The target is SH3 domain-binding glutamic acid-rich-like protein 3, isoform X2, from Elasmobranchii (sharks and rays), or possibly one domain of it.

Target sequence: MCPLSLSLSPSPHSWLVKSQQSEVTRVMDSKGIKYEMIDIAQNNSLKEEMRTKSGNPNALPPQIFNGEQHCGGYEDFVEAVETSDVRKFLKLD

The site is a mostly helical surface, and the binder is an antibody Fv with chains VH and VL.

Starting design: VH: EVKLVESGGGLVKPGGSLKLSCAASGFDLDTEAISWVRQTPEKRLEWVVSIFLNGDPDYLDSVKGRFTVSRDNARNILYLQMTSLRSEDTAMYFCARFRFLPTKRRDDDDVWGAGTSVTVSS VL: DVLMTQTPLSLPVSLGDQASISCRSSQTLVLDEDNNQLDWFLQKPGQSPKLLIYKASNRYSGVPDRFSGSGSGTDFTLKISRVEAEDLGVYYCFQILHNPLTFGGGTKLEIK

Computed backbone of the complex, before any changes:
Amino acid sequence: MCPLSLSLSPSPHSWLVKSQQSEVTRVMDSKGIKYEMIDIAQNNSLKEEMRTKSGNPNALPPQIFNGEQHCGGYEDFVEAVETSDVRKFLKLD
Amino acid sequence: EVKLVESGGGLVKPGGSLKLSCAASGFDLDTEAISWVRQTPEKRLEWVVSIFLNGDPDYLDSVKGRFTVSRDNARNILYLQMTSLRSEDTAMYFCARFRFLPTKRRDDDDVWGAGTSVTVSS
Amino acid sequence: DVLMTQTPLSLPVSLGDQASISCRSSQTLVLDEDNNQLDWFLQKPGQSPKLLIYKASNRYSGVPDRFSGSGSGTDFTLKISRVEAEDLGVYYCFQILHNPLTFGGGTKLEIK
């Protein structure tokens, strides 16, 4: 079972959100990191769960979780990649 | 050292087809969202299409079904196949990489090519 | 679609003058509280557009401090405190938040 999940919206209205989600998935896949996609467009409860688990009522996708723990959003992910701290960011160590 | 170079523009009749190329150097095309932007003779800028890192495109509605973006990652070339061309498609076509990175990365580069000219005329 | 309206369309100046350019959007450009996804470009004659200001008020690398951006939501302003010859060209505002991406109509900064 994969403990990592990625909350996203496959067809977002925002060009910027679509670009950010594409970057996260591309980088995770290129590093061989397994994760489960959670499509928050399927129902409003999945979007509310993403916001509740992130501790931010205005959170936008993408959001990354390890089980119930919030790892972070796009900017946190990019920072972790830049500093080579991806496993720490994902709470895998 | 990051560079985008467009080619393939020319004169074509309405209803015709043309394929534009954008050669990238200094970075890999599949690591960034890349866009085509056109500038009309009146100097108006219009976004045409983006291709995202995963290969998924978004098109301007007026070109959807007529234009197809694709990329050859091995050769690092982006293509724009244009069909059913109309006079309103007349423009300078730029290949561009927009900034969209977090503010703390100082390499949030905005990169445009010099453009390739497309004229659609009887 | 988000309409981006720039005024004026043409701005004749003398060197050393202050210049001010307005951009208004038909929808808010705020991603979150202070994150306005509004950029300013300068296109000099014979060149492609070049980024000047991103996220409404941040100067891009290498842009002189005589350029400043301000505004939020739907109303944005670019100011040049002392116009130099190298500043001449067409200025565009640009929004990257909403699909489709849209530019303003441009403001030509030219010598009187």

Numbering is sequential along each chain, and binder residues carry a VH or VL prefix. The site includes target residues between H13 and R26, the loop residue L60, and helical residues between Y74 and E82. All structures and binding outcomes here are computed, not measured. Each mutant is built on and compared with the best design so far, called the reference, which is initially the starting design.

## VL H98L

Problem: How would VL H98L change the interaction with the target?

Solution: It is predicted to make little difference, so the reference stays. In CDR-L3, histidine only grazes target W15, while leucine rests against target S14. Trading one peripheral contact for another seems to gain nothing.

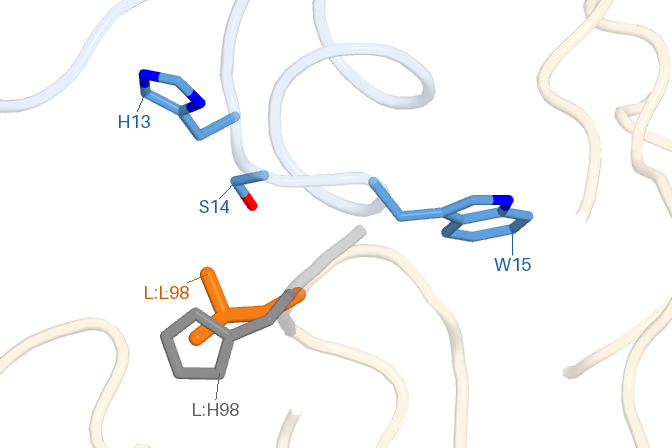
VL H98L beside target H13, S14 and W15, with the old side chain gray, the new one orange and target residues blue. Throughout, dashed lines are the polar contacts of just the one model drawn; the description keeps to bonds found in a majority of the models.

## VH F52A

Problem: Judge the VH F52A mutant: does binding drop?

Solution: Yes, predicted binding drops sharply. This CDR-H2 phenylalanine lies against target W15, K18 and S19, and with alanine the complex cannot be modelled reliably. The ring probably supplies a broad packing surface that a methyl group cannot replace.

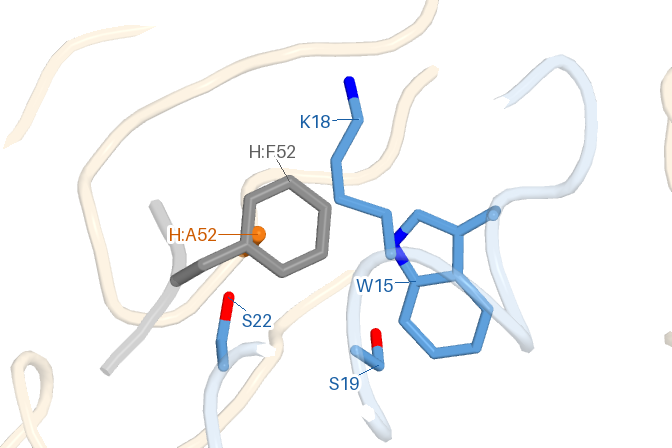
VH F52A with target W15, K18, S19 and S22.

## VH F100S

Problem: Is VH F100S deleterious to binding?

Solution: No, it is predicted to be neutral, and the reference stands. The CDR-H3 phenylalanine touches target L16 and S19, whereas serine makes no lasting contact. Its neighbours may compensate, since VH L101 now meets target Y74 and E75, and VH K104 meets target V78.

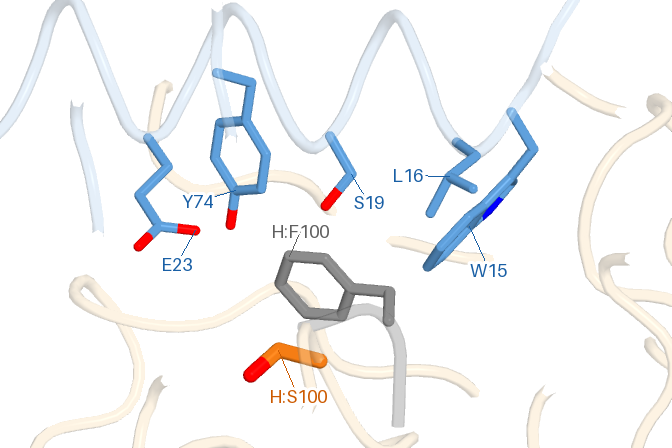
VH F100S with target W15, L16, S19, E23 and Y74.

## VH K104T

Problem: True or false: compared with the reference, VH K104T changes binding very little.

Solution: True, according to the prediction, and it is not kept. The CDR-H3 lysine has no consistent partner in the reference, and threonine only brushes target E82, so there is apparently little to lose or gain.

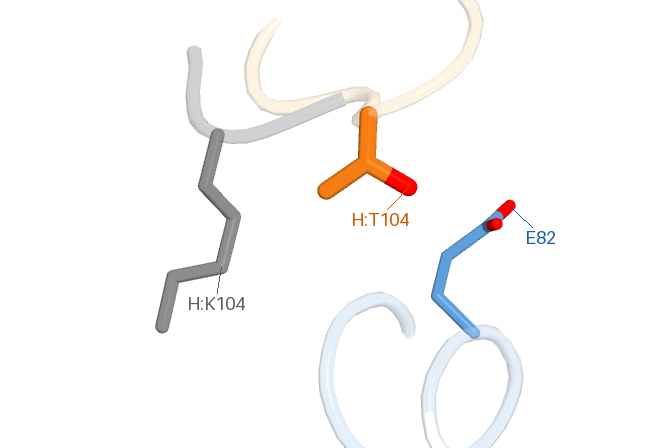
VH K104T near target E82, with the old binder laid onto the new pose.

## VH L53R

Problem: How would you characterise the impact of VH L53R on the bound state?

Solution: The modelled bound state is destabilised. The CDR-H2 leucine sits against target S22, E23 and R26, with a backbone hydrogen bond to S22. Arginine gains hydrogen bonds to target S19 and a salt bridge with E23, but brings its positive charge close to R26. The backbone bonds to target S22 from this position and VH N54 disappear, as do the salt bridges from VH D30 to target R26 and VH D56 to target K18. Repulsion and disturbance of the loop plausibly outweigh the gains.

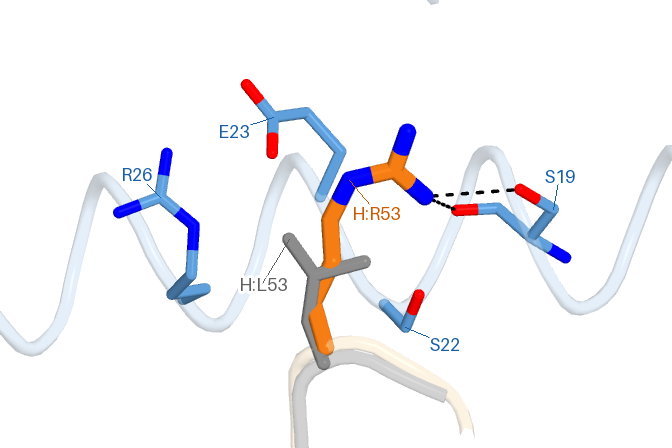
VH L53R with target S19, S22, E23 and R26.

## VL L101M

Problem: Would VL L101M hurt how this binder sticks to the target?

Solution: Yes, it is predicted to hurt a great deal. Both side chains at this CDR-L3 position touch target W15. With methionine, however, VH F98 loses target W15 and VH D58 loses target K18. New contacts, from VL K55 to target E75 and VL I96 to target L16, do not make up for the change. Leucine's branched shape may help seat the tryptophan among its other partners.

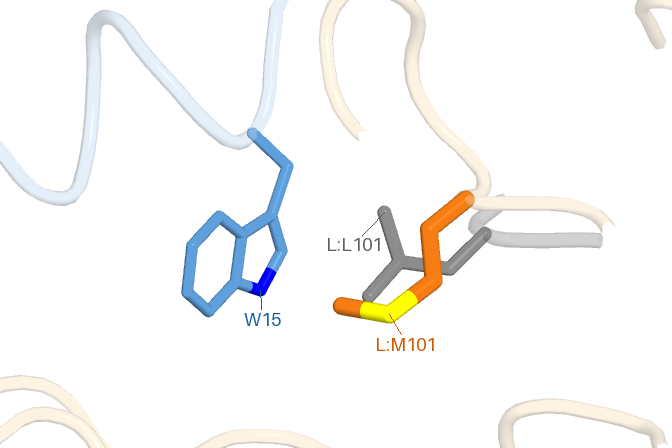
VL L101M with target W15.

## VL L31Y

Problem: How would VL L31Y change the interaction with the target?

Solution: It is predicted to strengthen it, and this mutant becomes the reference. In CDR-L1, leucine reaches only target L60. Tyrosine keeps that contact, adds target L16 and forms a hydrogen bond with Q20. A ring tipped with a hydroxyl seems well suited to a hydrophobic patch bordered by an amide.

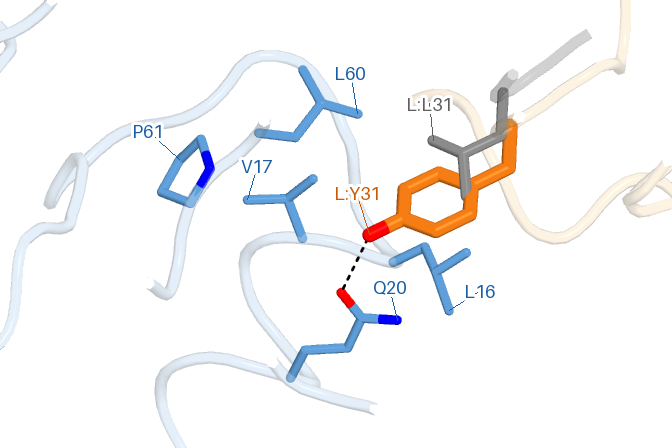
VL L31Y with target L16, V17, Q20, L60 and P61.

## VL N99V

Problem: Judge the VL N99V mutant: does binding drop?

Solution: Yes, computed binding drops. Like asparagine, valine at this CDR-L3 position touches target W15 and shares a backbone hydrogen bond with H13, so the direct contacts do not explain the result. Elsewhere, VH D56 and VH D58 lose some of their contact with target K18. A nonpolar, beta-branched residue may suit this loop poorly.

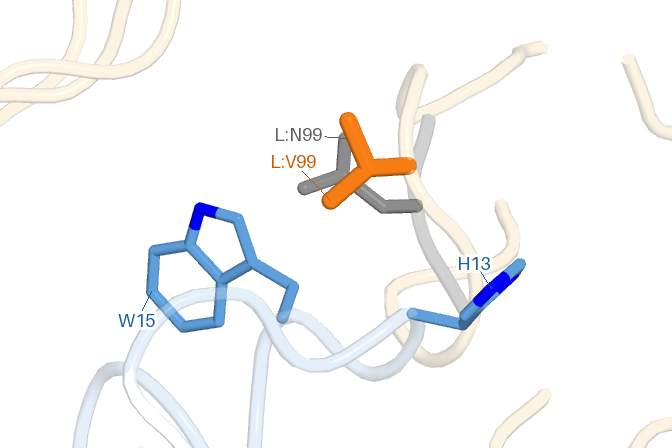
VL N99V with target H13 and W15.

## VH D30Q

Problem: Is VH D30Q deleterious to binding?

Solution: No, it is expected to be neutral, and the reference is unchanged. The CDR-H1 aspartate holds target R26 through a salt bridge and a backbone hydrogen bond, while glutamine hardly reaches it. A salt bridge appears between VH R105 and target E82, which may offset the loss.

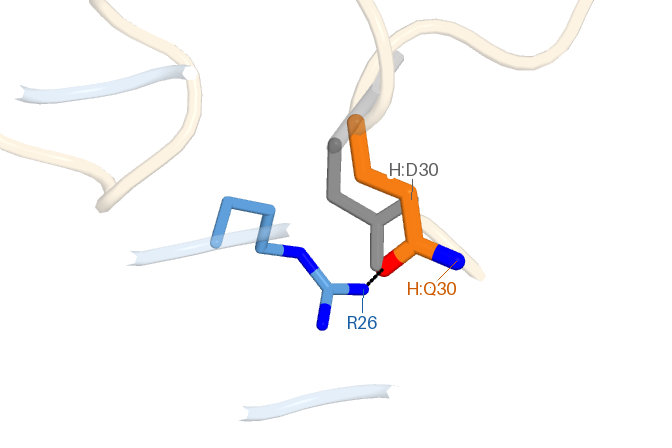
VH D30Q with target R26.

## VL L101Y

Problem: True or false: compared with the reference, VL L101Y changes binding very little.

Solution: False; predicted binding deteriorates. Tyrosine retains leucine's contact with target W15 and adds hydrogen bonds to the backbone of H13 and W15. Although other contacts also appear, VL Y31 loses target L16 and Q20, and VH D30 loses its salt bridge with target R26. The larger ring probably shifts the fit at the expense of useful interactions.

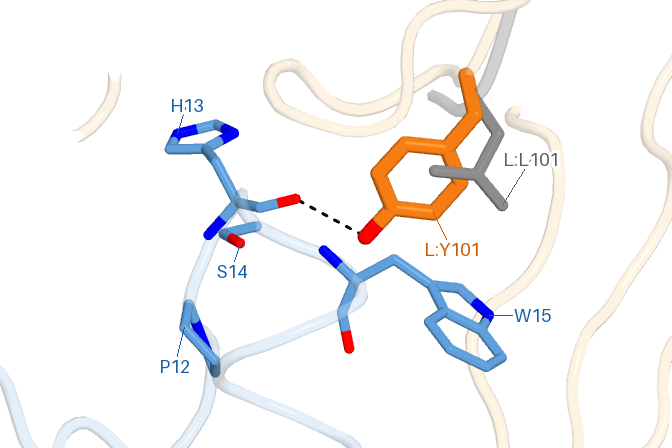
VL L101Y with target P12 through W15, with the old binder laid onto the new pose.

## VH F100G

Problem: How would you characterise the impact of VH F100G on the bound state?

Solution: Its predicted stability is about the same, so phenylalanine stays. The ring touches target L16 in this reference, and glycine has no persistent contact. Together with the serine mutant, this suggests that the side chain contributes little despite its size.

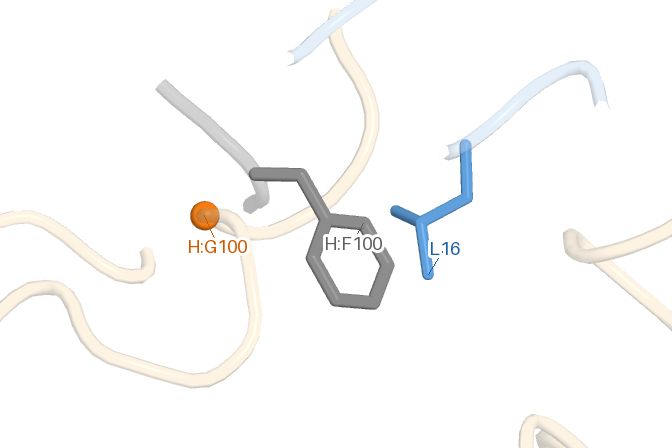
VH F100G with target L16.

## VL L97R

Problem: Would VL L97R hurt how this binder sticks to the target?

Solution: Yes, it is predicted to hurt. This CDR-L3 leucine leans on target L16, while its backbone forms hydrogen bonds with target S14, W15 and L16. Arginine loses those bonds and only skims S14 and L16, and VL I96 loses target W15. A long, charged side chain beside this nonpolar surface probably disturbs the pairing of the backbones.

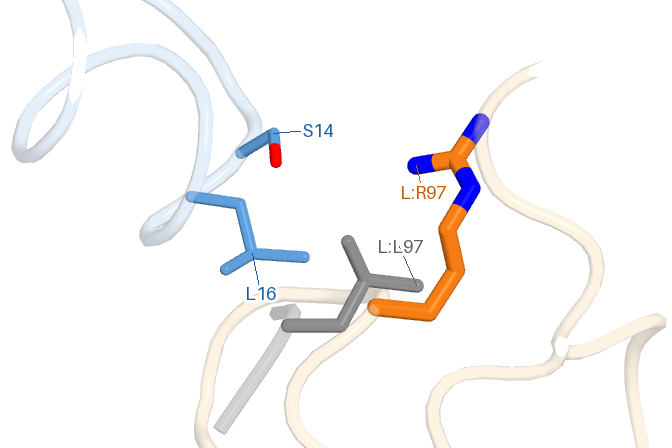
VL L97R with target S14 and L16.

## VH D58R

Problem: How would VH D58R change the interaction with the target?

Solution: It is predicted to weaken it greatly. The CDR-H2 aspartate forms a salt bridge with target K18, and arginine puts a positive charge beside that lysine instead. It gains hydrogen bonds to the backbone of target P12 and H13, but backbone bonds from VH L53 to target S22, VL L97 to target L16 and VL N99 to target H13 are lost. Charge repulsion likely unsettles the hold of both chains.

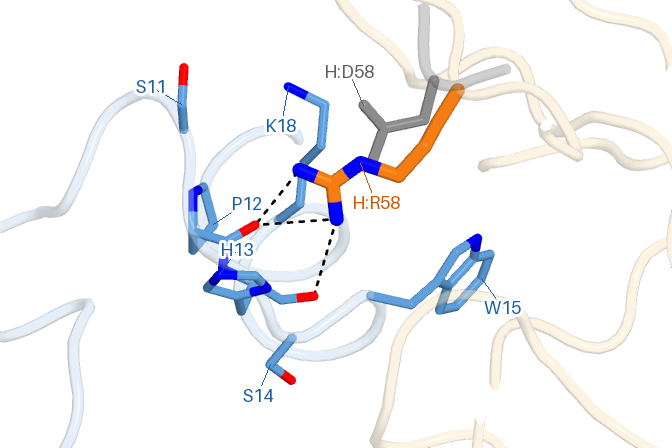
VH D58R with target S11 through W15 and K18.

## VL N99D

Problem: Judge the VL N99D mutant: does binding drop?

Solution: No, predicted binding holds steady, and the reference remains. Aspartate preserves asparagine's contacts with target H13 and W15. It also forms a salt bridge with target K18 as VH D56 loses its own, which may be an even exchange. Set beside valine, this suggests a preference for a small polar residue here.

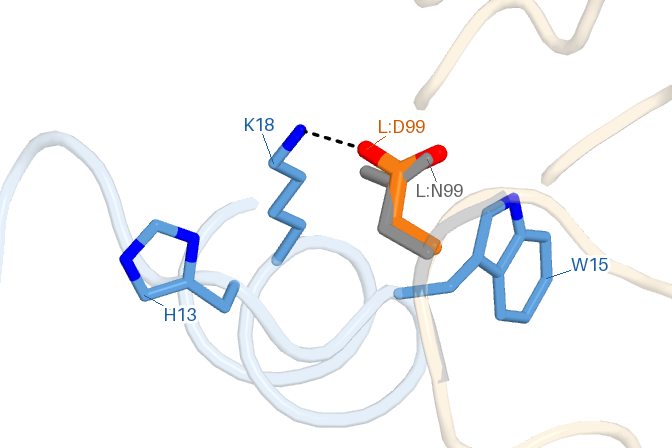
VL N99D with target H13, W15 and K18.

## VH F52N

Problem: Is VH F52N deleterious to binding?

Solution: Yes, it is predicted to be strongly deleterious. Removing the ring that covers target W15, K18 and S19 again leaves no trustworthy model of the complex, so new contacts cannot be assigned. A polar amide appears no better than alanine at replacing the aromatic surface.

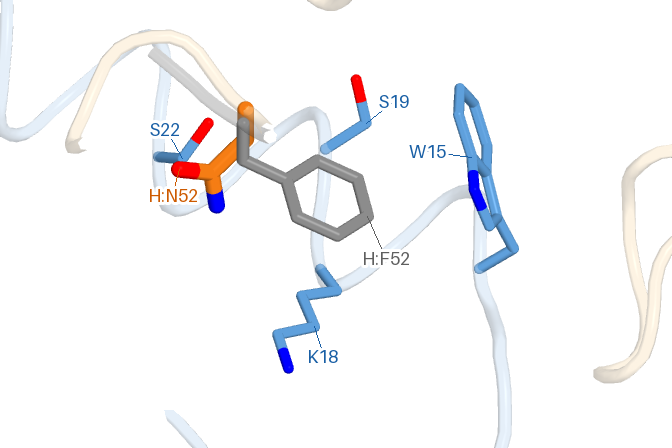
VH F52N with target W15, K18, S19 and S22, with the mutant laid onto the earlier design's pose.

## VH L53V

Problem: True or false: compared with the reference, VH L53V changes binding very little.

Solution: False; predicted binding improves, and this mutant becomes the reference. Valine keeps the backbone hydrogen bond to target S22 and the contact with R26, but gives up leucine's packing against S22 and E23. Elsewhere, VH T103 gains hydrogen bonds to target E75, while VH D56 loses target K18. A smaller, uncharged residue may let the binder settle better, though the local contacts alone do not explain the gain.

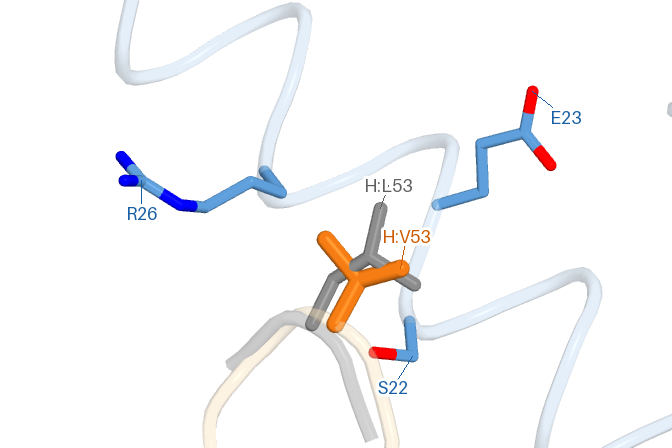
VH L53V with target S22, E23 and R26.

## The resulting design

The best design overall carries VL L31Y + VH L53V. It is predicted to bind better than the starting design, with moderate confidence in the modelled interface.

Final design: VH: EVKLVESGGGLVKPGGSLKLSCAASGFDLDTEAISWVRQTPEKRLEWVVSIFVNGDPDYLDSVKGRFTVSRDNARNILYLQMTSLRSEDTAMYFCARFRFLPTKRRDDDDVWGAGTSVTVSS VL: DVLMTQTPLSLPVSLGDQASISCRSSQTLVYDEDNNQLDWFLQKPGQSPKLLIYKASNRYSGVPDRFSGSGSGTDFTLKISRVEAEDLGVYYCFQILHNPLTFGGGTKLEIK

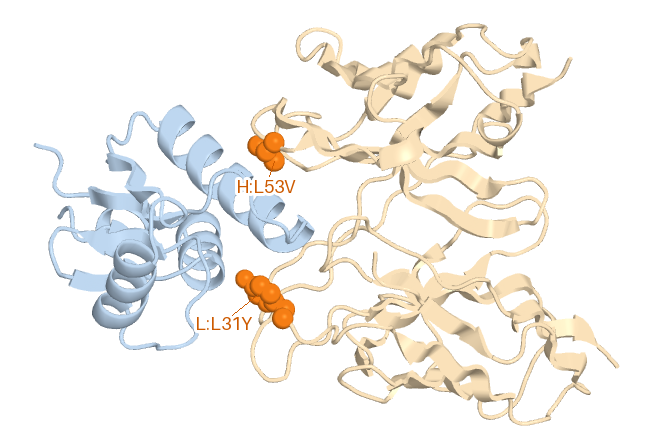
The whole final complex, with the target pale blue, the binder pale orange and the side chains that differ from the start as orange spheres.

## What this target wants from a binder

The predictions favor an interface built around target W15, surrounded by VH A33, S50, F52 and F98 and by VL I96, N99 and L101. They call for an aromatic ring at VH 52, leucine at VL 101 and a small polar residue at VL 99. Nearby, they favor an acidic residue at VH 58 facing target K18, and leucine at VL 97, where the two backbones pair.

On the flanks, they favor tyrosine at VL 31, spanning target L16, Q20 and L60, and a compact, uncharged valine at VH 53. VH 30, VH 100, VH 104 and VL 98 tolerate the substitutions tried, with no predicted gain.

The predictions argue against removing the ring at VH 52, placing positive charge beside target K18 or R26, lengthening or enlarging VL 101, and using arginine at VL 97 or valine at VL 99. Extra hydrogen bonds are not expected to help when they cost the existing fit.